# Interface mutations in a minibinder against a DsrE/DsrF-like family protein

A tryptophan on one of the target's helices, offering a broad aromatic face, was the most distinctive residue of the site. The target was a DsrE/DsrF-like family protein, and the binder was a 64-residue minibinder. All structures and binding effects described here were predicted by computation, and none was measured.

Target sequence: MSINRTPAETVKDGHGRGFLIHSAGPLEQDTLASILRSASNARAALIAGTGIEVVVQGPGVKLLATNSHATEAVNSARHLDVSILACGNSMRSTGLEEKDLAPGIDMVPAAISHLAQRQWDGWAYARL

Starting binder sequence: DDEVEREALARRLGLLDDNGILAQPPVGKELTFELFDPESDRDFSLTITRESDDDDWFVDFERI

Here is the predicted structure of the unmutated complex.
């Protein structure tokens, strides 16, 4: 084919800087401890500086309301340089408001849109 | 499984709003998710694709 295409335009692997951890099951499927254990394993296995985002969707967003377990999860995530993101659509479905989230947890309007955009930007993805 | 049902699901998932598609998929980069829908208490497979520049996107789903 044409020699006008440069190797740099062939596609740099865009997923080398980000990793998504998706918790999407029924409320009882995941615990905050198990989610953060997965994040810890990912941090240990991935290249330093790789972004790690935990995205909680579905009934599990109720785990993120302010309590001792959510506070512990936020502290663990901070030490691991991991972001915890709550799905706004799921919060509305469960009656959880942004003011109810443990401090340090961020919100995205829709988990699936966020996960898709990250993957199109080259982030890797794992569902728990 | 008509167009109205697919559009309603896309809106619940945050892929579509009154301003259109919230994230424009690149052509040919298909994504698949296995999801739980608490409203129906069912699992489903969601696939997001865009087959050509003439298409905005296509969302397909199937009960697992």
């Amino acid at each position: 084919m044409s020699i006008n295409r440069t190797p740099a335009e062939t596609v740099k692997d865009g997923h080398g800087r980000g990793f998504l951890i998706h918790s999407a099951g029924p409320l009882e499927q995941d615990t905050l401890a198990s989610i953060l254990r997965s994040a810890s394993n990912a941090r240990a296995a991935l290249i330093a500086g790789t972004g790690i985002e935990v995205v909680v969707q579905g009934p599990g967003v109720k785990l993120l309301a302010t309590n001792s377990h959510a506070t512990e999860a936020v502290n663990s995530a901070r030490h691991l340089d991991v972001s915890i993101l709550a799905c706004g659509n799921s919060m509305r479905s469960t009656g959880l408001e942004e003011k109810d989230l443990a401090p340090g947890i961020d919100m995205v309007p829709a988990a699936i849109s966020h996960l898709a955009q990250r993957q199109w930007d080259g982030w890797a993805y794992a569902r728990l | 499984d008509d167009e109205v049902e697919r559009e309603a699901l896309a809106r619940r998932l945050g892929l579509l709003d009154d301003n259109g598609i919230l994230a424009q998929p690149p052509v040919g980069k298909e994504l698949t998710f296995e999801l739980f829908d608490p409203e129906s208490d069912r699992d489903f497979s969601l696939t997001i694709t865009r087959e050509s520049d003439d298409d905005d996107w296509f969302v397909d789903f199937e009960r697992i």

In the starting model, the binder covered that tryptophan, Trp120, and its helical neighbours Ile112, Ser113, Leu115, Ala116 and Gln119. The binder's first strand also met a target strand bearing Tyr125 and Arg127. Each trial was made from and compared with the best design so far, called the current lead, which was initially the starting binder. All mutations were in the binder.

## Trial 1: p.Leu31Phe

The p.Leu31Phe variant scored below the current lead. Leu31, in the binder's first strand, had nestled among target Ala116, Gln119 and Trp120, whereas the variant could not be placed reliably. Phenylalanine is also hydrophobic, so its larger, rigid ring may have been the wrong shape for this space.

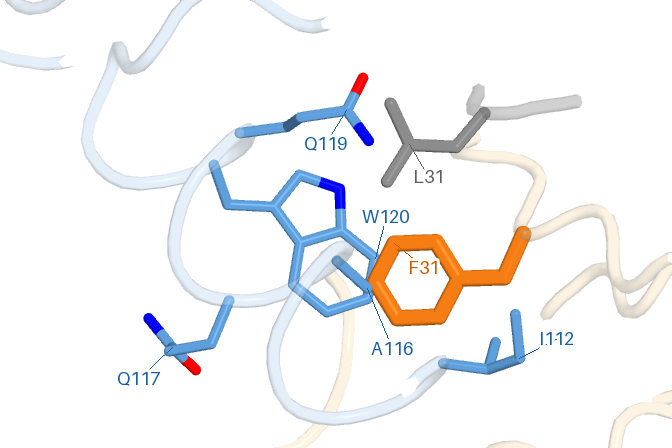
The p.Leu31Phe variant laid onto the earlier pose, with the old side chain gray, the new one orange, and target Ile112, Ala116, Gln117, Gln119 and Trp120 blue. Dashes in these pictures mark polar contacts in a single prediction; some don't hold up in repeat predictions, and the text doesn't count them.

## Trial 2: p.Gly14Leu/p.Glu34Asp

With p.Gly14Leu/p.Glu34Asp, the design was less likely to bind, by the model. Binder Gly14, in the first helix, and Glu34, in the first strand, had made backbone hydrogen bonds to target Ser113 and Arg127, respectively. No dependable complex emerged afterwards. Either added bulk in the helix or the shorter acid could have been responsible.

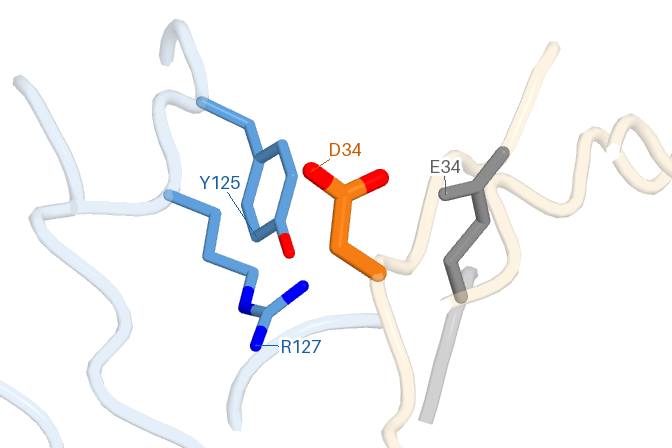
The p.Glu34Asp mutation beside target Tyr125 and Arg127.

## Trial 3: p.Glu34Gln

On its own, p.Glu34Gln scored below the current lead, and the binder's position became uncertain. Glutamine retains the backbone atoms that had bonded to target Arg127, so that contact did not explain the result. Glutamate's negative charge may have helped near the positive arginine.

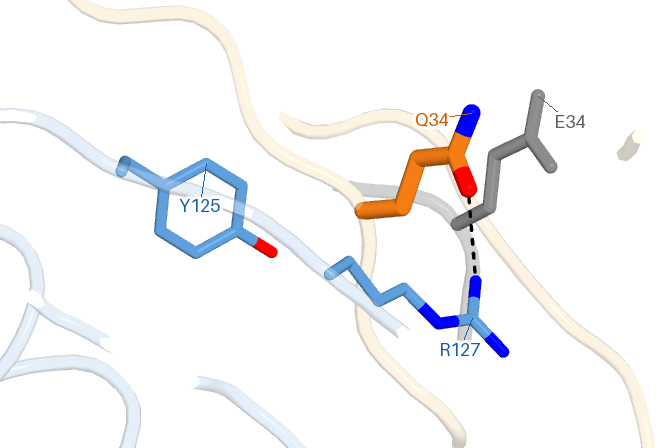
The p.Glu34Gln mutation with target Tyr125 and Arg127.

## Trial 4: p.Pro25Ile

The model rated p.Pro25Ile less likely to bind. Pro25, in the binder loop preceding the first strand, had rested against target Trp120, and the variant found no convincing arrangement. Proline restricts the backbone, so its replacement perhaps loosened the loop facing the tryptophan.

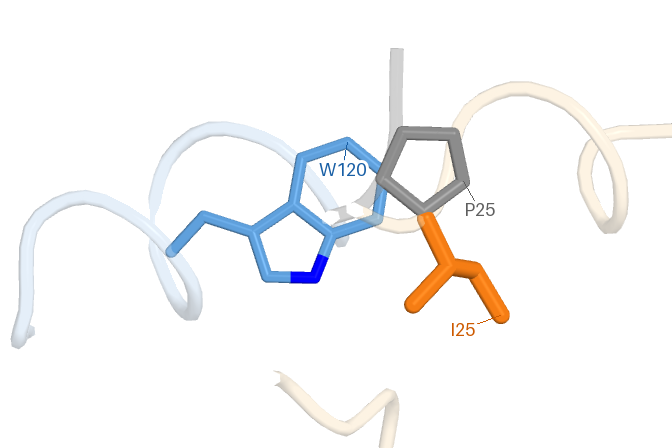
The p.Pro25Ile mutation next to target Trp120.

## Trial 5: p.Phe33Ile

Introducing p.Phe33Ile put the design below the current lead. The ring of Phe33, in the binder's first strand, had contacted target Ile112, Leu115 and Tyr125, spanning helix and strand. With isoleucine the docking was unreliable, plausibly because a smaller, branched side chain could not fill that hydrophobic space.

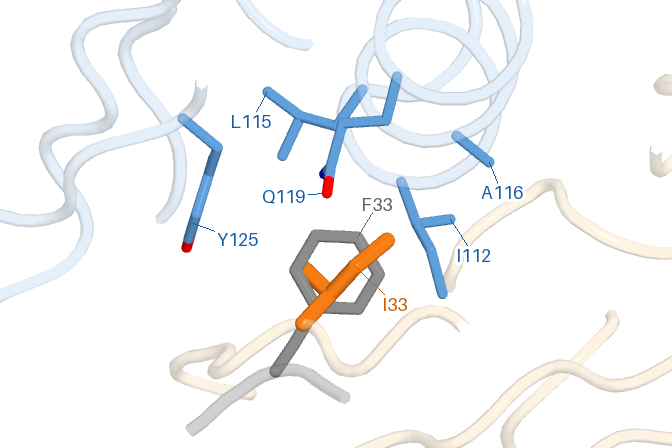
The p.Phe33Ile mutation among target Ile112, Leu115, Ala116, Gln119 and Tyr125.

## Trial 6: p.Pro26Met/p.Leu31Ser

The pair p.Pro26Met/p.Leu31Ser was predicted to be less likely to bind. Binder loop residue Pro26 had leaned on target Trp120, and binder Leu31 on target Ala116, Gln119 and Trp120. The variant had no well-defined placement. A small, polar serine would cover this patch poorly, although the loss of proline may also have mattered.

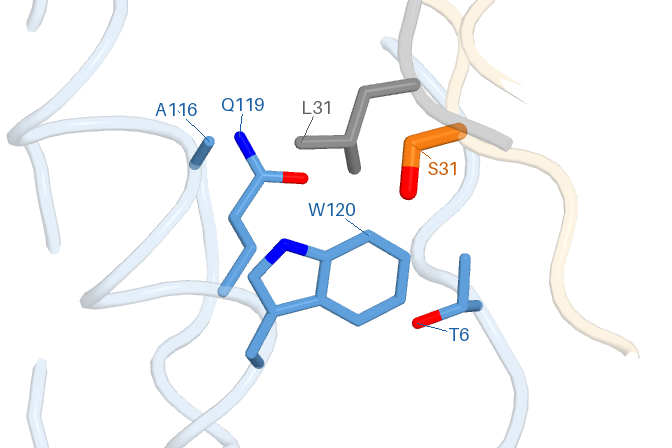
The p.Leu31Ser mutation with target Thr6, Ala116, Gln119 and Trp120.

## Trial 7: p.Leu15Phe/p.Pro26Thr

Together, p.Leu15Phe/p.Pro26Thr scored below the current lead. Leu15, in the binder's first helix, had lain against target Ile112 and Ser113, while binder Pro26 met target Trp120. The new complex was too uncertain to interpret. Crowding by phenylalanine and a more flexible loop were both possible causes.

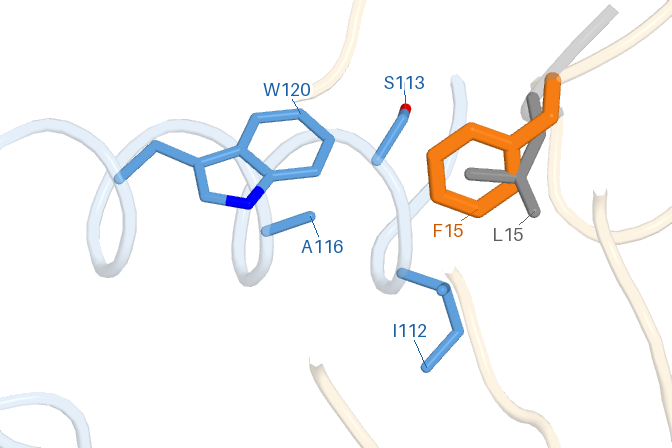
The p.Leu15Phe mutation near target Ile112, Ser113, Ala116 and Trp120.

## Trial 8: p.Ile48Thr

By the model, p.Ile48Thr made binding less likely. Ile48 had reached target Trp120 from the binder's second strand, and the variant did not settle clearly on the site. Threonine is similarly branched but smaller and more polar, which probably thinned the hydrophobic cover around the tryptophan.

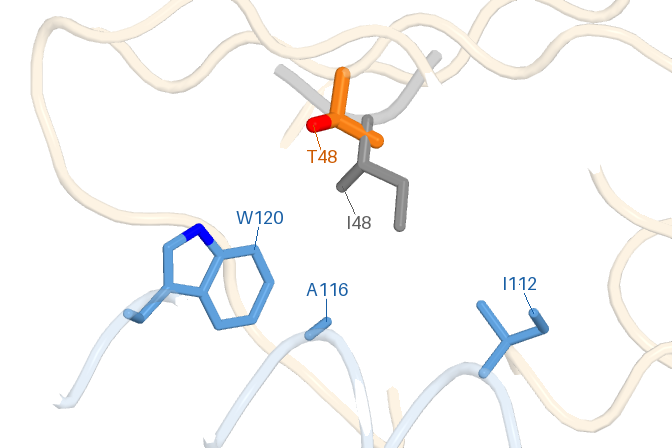
The p.Ile48Thr variant laid onto the earlier pose, with target Ile112, Ala116 and Trp120.

## Trial 9: p.Glu34Ile

The design carrying p.Glu34Ile scored below the current lead. Its placement was doubtful, so the former backbone bond to target Arg127 could not be confirmed. Isoleucine generally suits strands, but like glutamine it removed the charge, again suggesting that glutamate contributed more than its backbone.

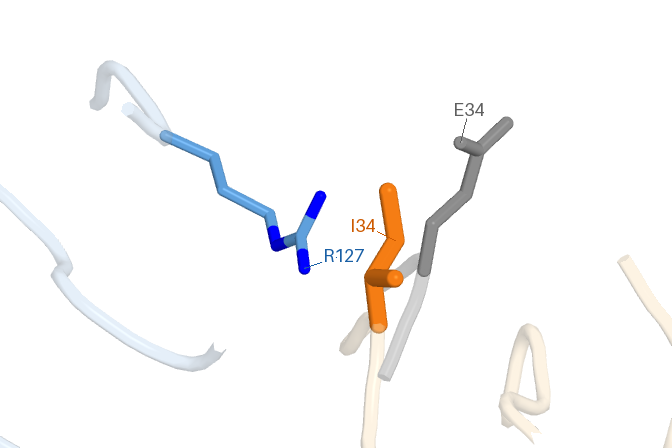
The p.Glu34Ile variant laid onto the earlier pose, beside target Arg127.

## Trial 10: p.Phe33Ile/p.Phe36Lys

Binding was computed to be less likely with p.Phe33Ile/p.Phe36Lys. In the binder's first strand, Phe33 had engaged target Ile112, Leu115 and Tyr125, and Phe36 had covered target Gly25, Pro26 and Pro59. Removing both rings left no trustworthy complex. Since p.Phe33Ile had already scored lower alone, the lysine's effect remained unknown.

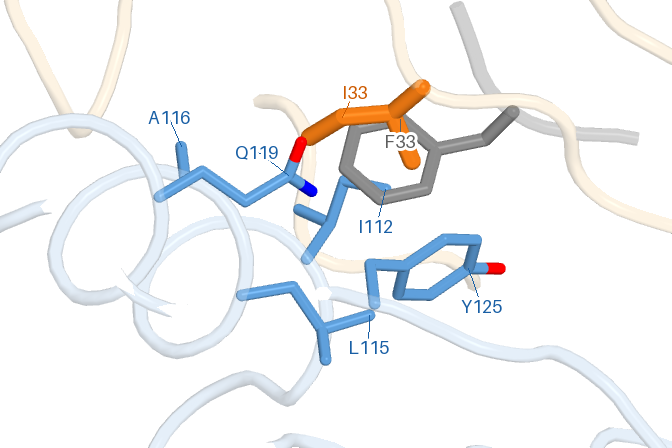
The p.Phe33Ile mutation facing target Ile112, Leu115, Ala116, Gln119 and Tyr125.

## Trial 11: p.Gly14Ala/p.Phe36Tyr

The pair p.Gly14Ala/p.Phe36Tyr scored far above the current lead and replaced it. Binder Gly14 had bonded through the backbone to target Ser113, but Ala14 made no consistent contact. Binder Tyr36 only grazed target Ala24 and Arg127, leaving the Gly25, Pro26 and Pro59 patch that phenylalanine had covered.

The binder as a whole shifted. Its Asn19 gained a hydrogen bond to target Ser113, and its Ile21 settled against target Ile112 and Ala116. Meanwhile, binder Leu15 parted from target Ser113, and target Trp120 lost its packing with binder Pro25 and its backbone bond with binder Lys29.

The mutated residues' own contacts did not explain the gain. Alanine favors helices more than glycine does and may have steadied the first helix, but neither mutation was tested alone.

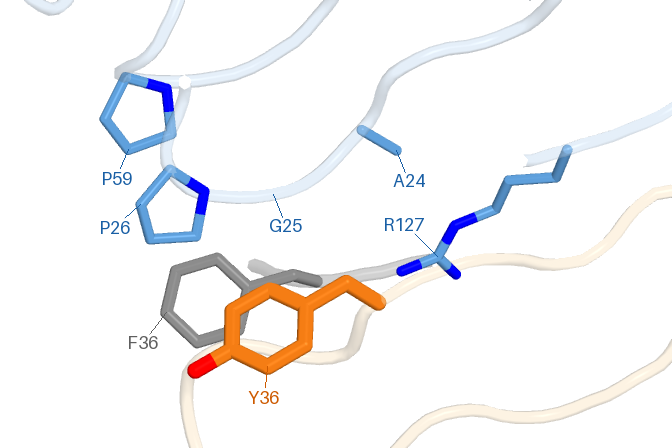
The p.Phe36Tyr mutation with target Ala24, Gly25, Pro26, Pro59 and Arg127.

## Trial 12: p.Leu16Ile

With p.Leu16Ile, the design was far less likely to bind than the new lead, by the model. Leu16, in the binder's first helix, had touched target Ile112, and the variant could not be docked with confidence. Isoleucine branches closer to the backbone, which may have disturbed the helix or its fit.

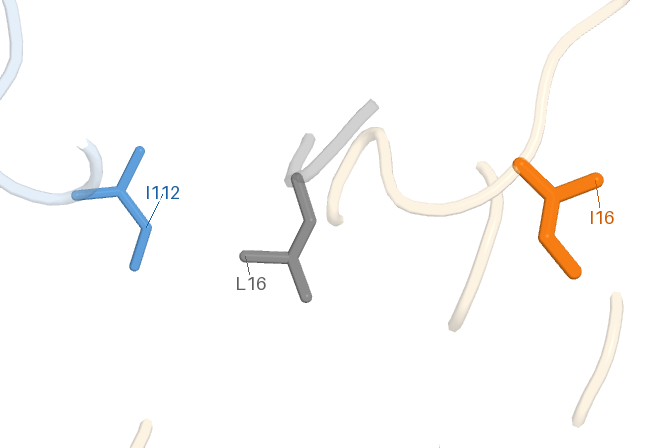
The p.Leu16Ile variant laid onto the earlier pose, near target Ile112.

## Trial 13: p.Thr32Ile

The p.Thr32Ile variant scored about level with the current lead and was not kept. Position 32, in the binder's first strand, retained its backbone hydrogen bond to target Gln119, and isoleucine added packing against target Tyr125. The extra hydrophobic contact brought no evident predicted benefit.

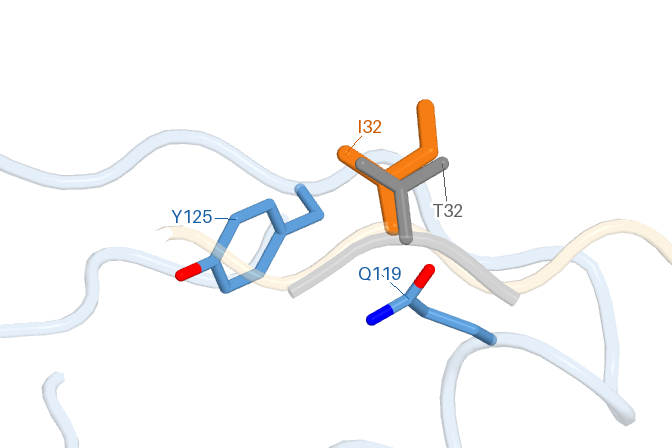
The p.Thr32Ile mutation beside target Gln119 and Tyr125.

## Trial 14: p.Lys29Glu/p.Leu31Ile

Combining p.Lys29Glu/p.Leu31Ile put the design far below the current lead. In that lead, binder loop residue Lys29 lay along target Trp120 and hydrogen-bonded to its backbone, whereas glutamate scarcely reached it. Binder Ile31 still met Trp120 but lacked leucine's contacts with target Ala116 and Gln119.

Elsewhere, binder Glu34 lost its backbone bond to target Arg127. New packing of binder Ile21, Gln24 and Glu34 against target Ser113, Trp120 and Tyr125, respectively, did not compensate. Both mutations could have contributed, since charged glutamate cannot donate lysine's hydrogen bond and isoleucine distributes its bulk differently from leucine.

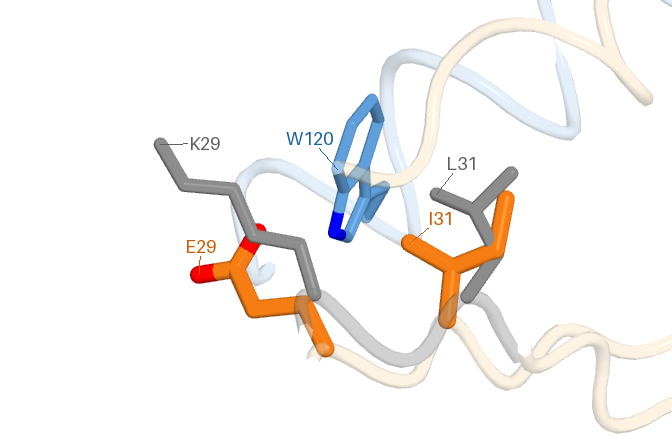
The p.Lys29Glu/p.Leu31Ile mutations near target Trp120, with the old binder laid onto the new pose.

## Trial 15: p.Thr32Ser

The predicted likelihood of binding was essentially unchanged by p.Thr32Ser, and the current lead stayed. Serine lacks threonine's methyl group but preserved the backbone bond to target Gln119. Together with the isoleucine result, this suggested that the position worked mainly through its backbone.

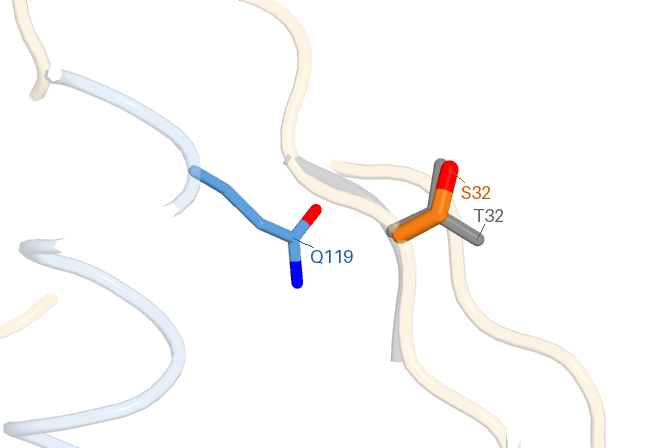
The p.Thr32Ser mutation next to target Gln119.

## Trial 16: p.Ile21Phe/p.Glu34Asp

The model rated p.Ile21Phe/p.Glu34Asp far less likely to bind. Binder loop residue Ile21 had fitted against target Ile112, Ala116 and Trp120. Binder Glu34 had made backbone bonds to target Tyr125 and Arg127 while lying against the arginine. The variant had no reliable placement. The ring may have been too large or the aspartate too short, and the trial could not separate these effects.

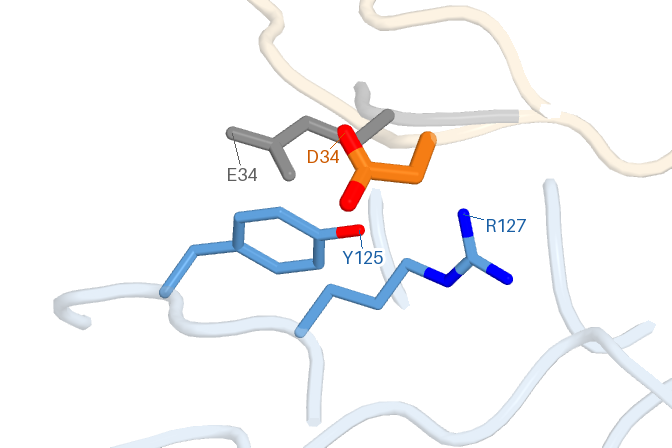
The p.Glu34Asp mutation alongside target Tyr125 and Arg127.

## Trial 17: p.Phe33Ser

The p.Phe33Ser variant scored far below the current lead. Binder Phe33 had pressed against target Ile112, Leu115 and Ala116, and no credible complex was obtained with serine. As with isoleucine earlier, a smaller residue probably left this nonpolar surface poorly covered.

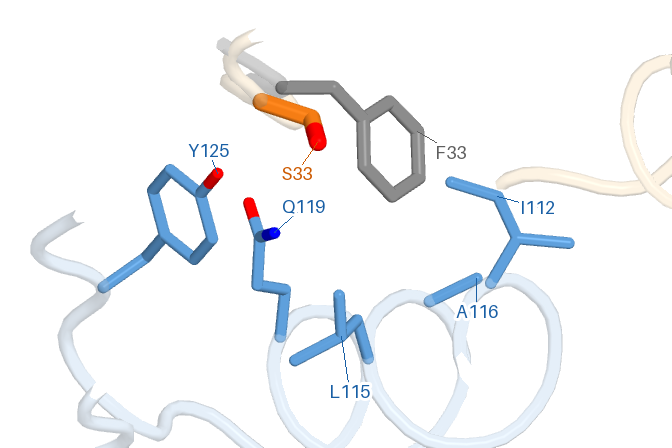
The p.Phe33Ser variant laid onto the earlier pose, with target Ile112, Leu115, Ala116, Gln119 and Tyr125.

## Trial 18: p.Ile21Val

By the model, p.Ile21Val made the design more likely to bind, and it became the current lead. Valine, one carbon smaller, kept this loop position against target Ala116 and Trp120 but no longer reached Ile112. The hydrogen bond from binder Asn19 to target Ser113 gave way to a backbone one. The smaller side chain may have let the loop sit more comfortably on the target helix.

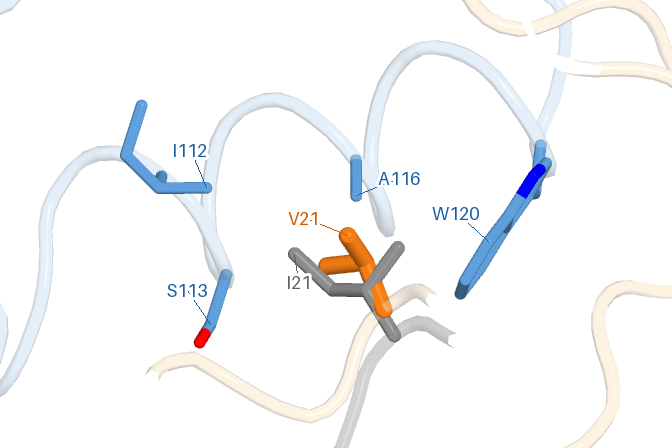
The p.Ile21Val mutation among target Ile112, Ser113, Ala116 and Trp120.

## Trial 19: p.Asp1Ser/p.Phe44Tyr

Together, p.Asp1Ser/p.Phe44Tyr scored far below the current lead. Neither Asp1, at the binder's amino terminus, nor Phe44, in its second strand, had consistently touched the target, yet the variant's placement became uncertain. The contacts offered no explanation, though an effect on the binder's own fold was possible.

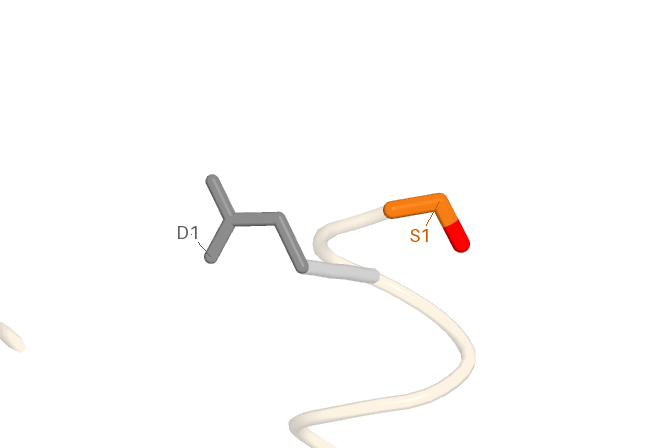
The p.Asp1Ser mutation, with the variant laid onto the earlier pose and no target residue close enough to be drawn.

## The final design

The best design overall came from trial 18. It carried p.Gly14Ala/p.Ile21Val/p.Phe36Tyr, scored far above the starting binder, and had a confidently predicted interface.

Final binder sequence: DDEVEREALARRLALLDDNGVLAQPPVGKELTFELYDPESDRDFSLTITRESDDDDWFVDFERI

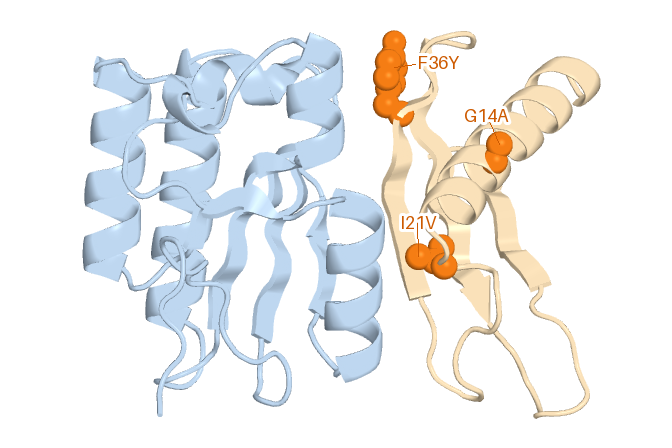
The whole final complex, with the target pale blue, the binder pale orange, and side chains that differ from the start as orange spheres.

## What the predictions favored

The predictions favored closely fitted hydrophobic cover over the target helix from Ile112 to Trp120. On the binder, this meant a large aromatic Phe33 against target Ile112, Leu115 and Ala116, a leucine at 31 against Ala116, Gln119 and Trp120, and a compact valine at 21. Binder Pro26 and Lys29 also flanked the tryptophan, while binder Leu15 and Asn19 met target Ile112. Alanine at 14 and tyrosine at 36 were supported only as a pair.

Backbone hydrogen bonds held the binder's first strand in the model. Position 32, bonded to target Gln119, accepted threonine, serine or isoleucine. Position 34, bonded to target Tyr125 and Arg127, did best with glutamate. Binder Asp43 formed a salt bridge to the same arginine, although it was never varied.

The predictions argued against shrinking binder Phe33, enlarging Leu31, neutralizing Glu34, making Ile48 polar, or placing isoleucine at 16 or 25. Overall, they favored side chains of suitable size and shape over simply adding bulk or contacts.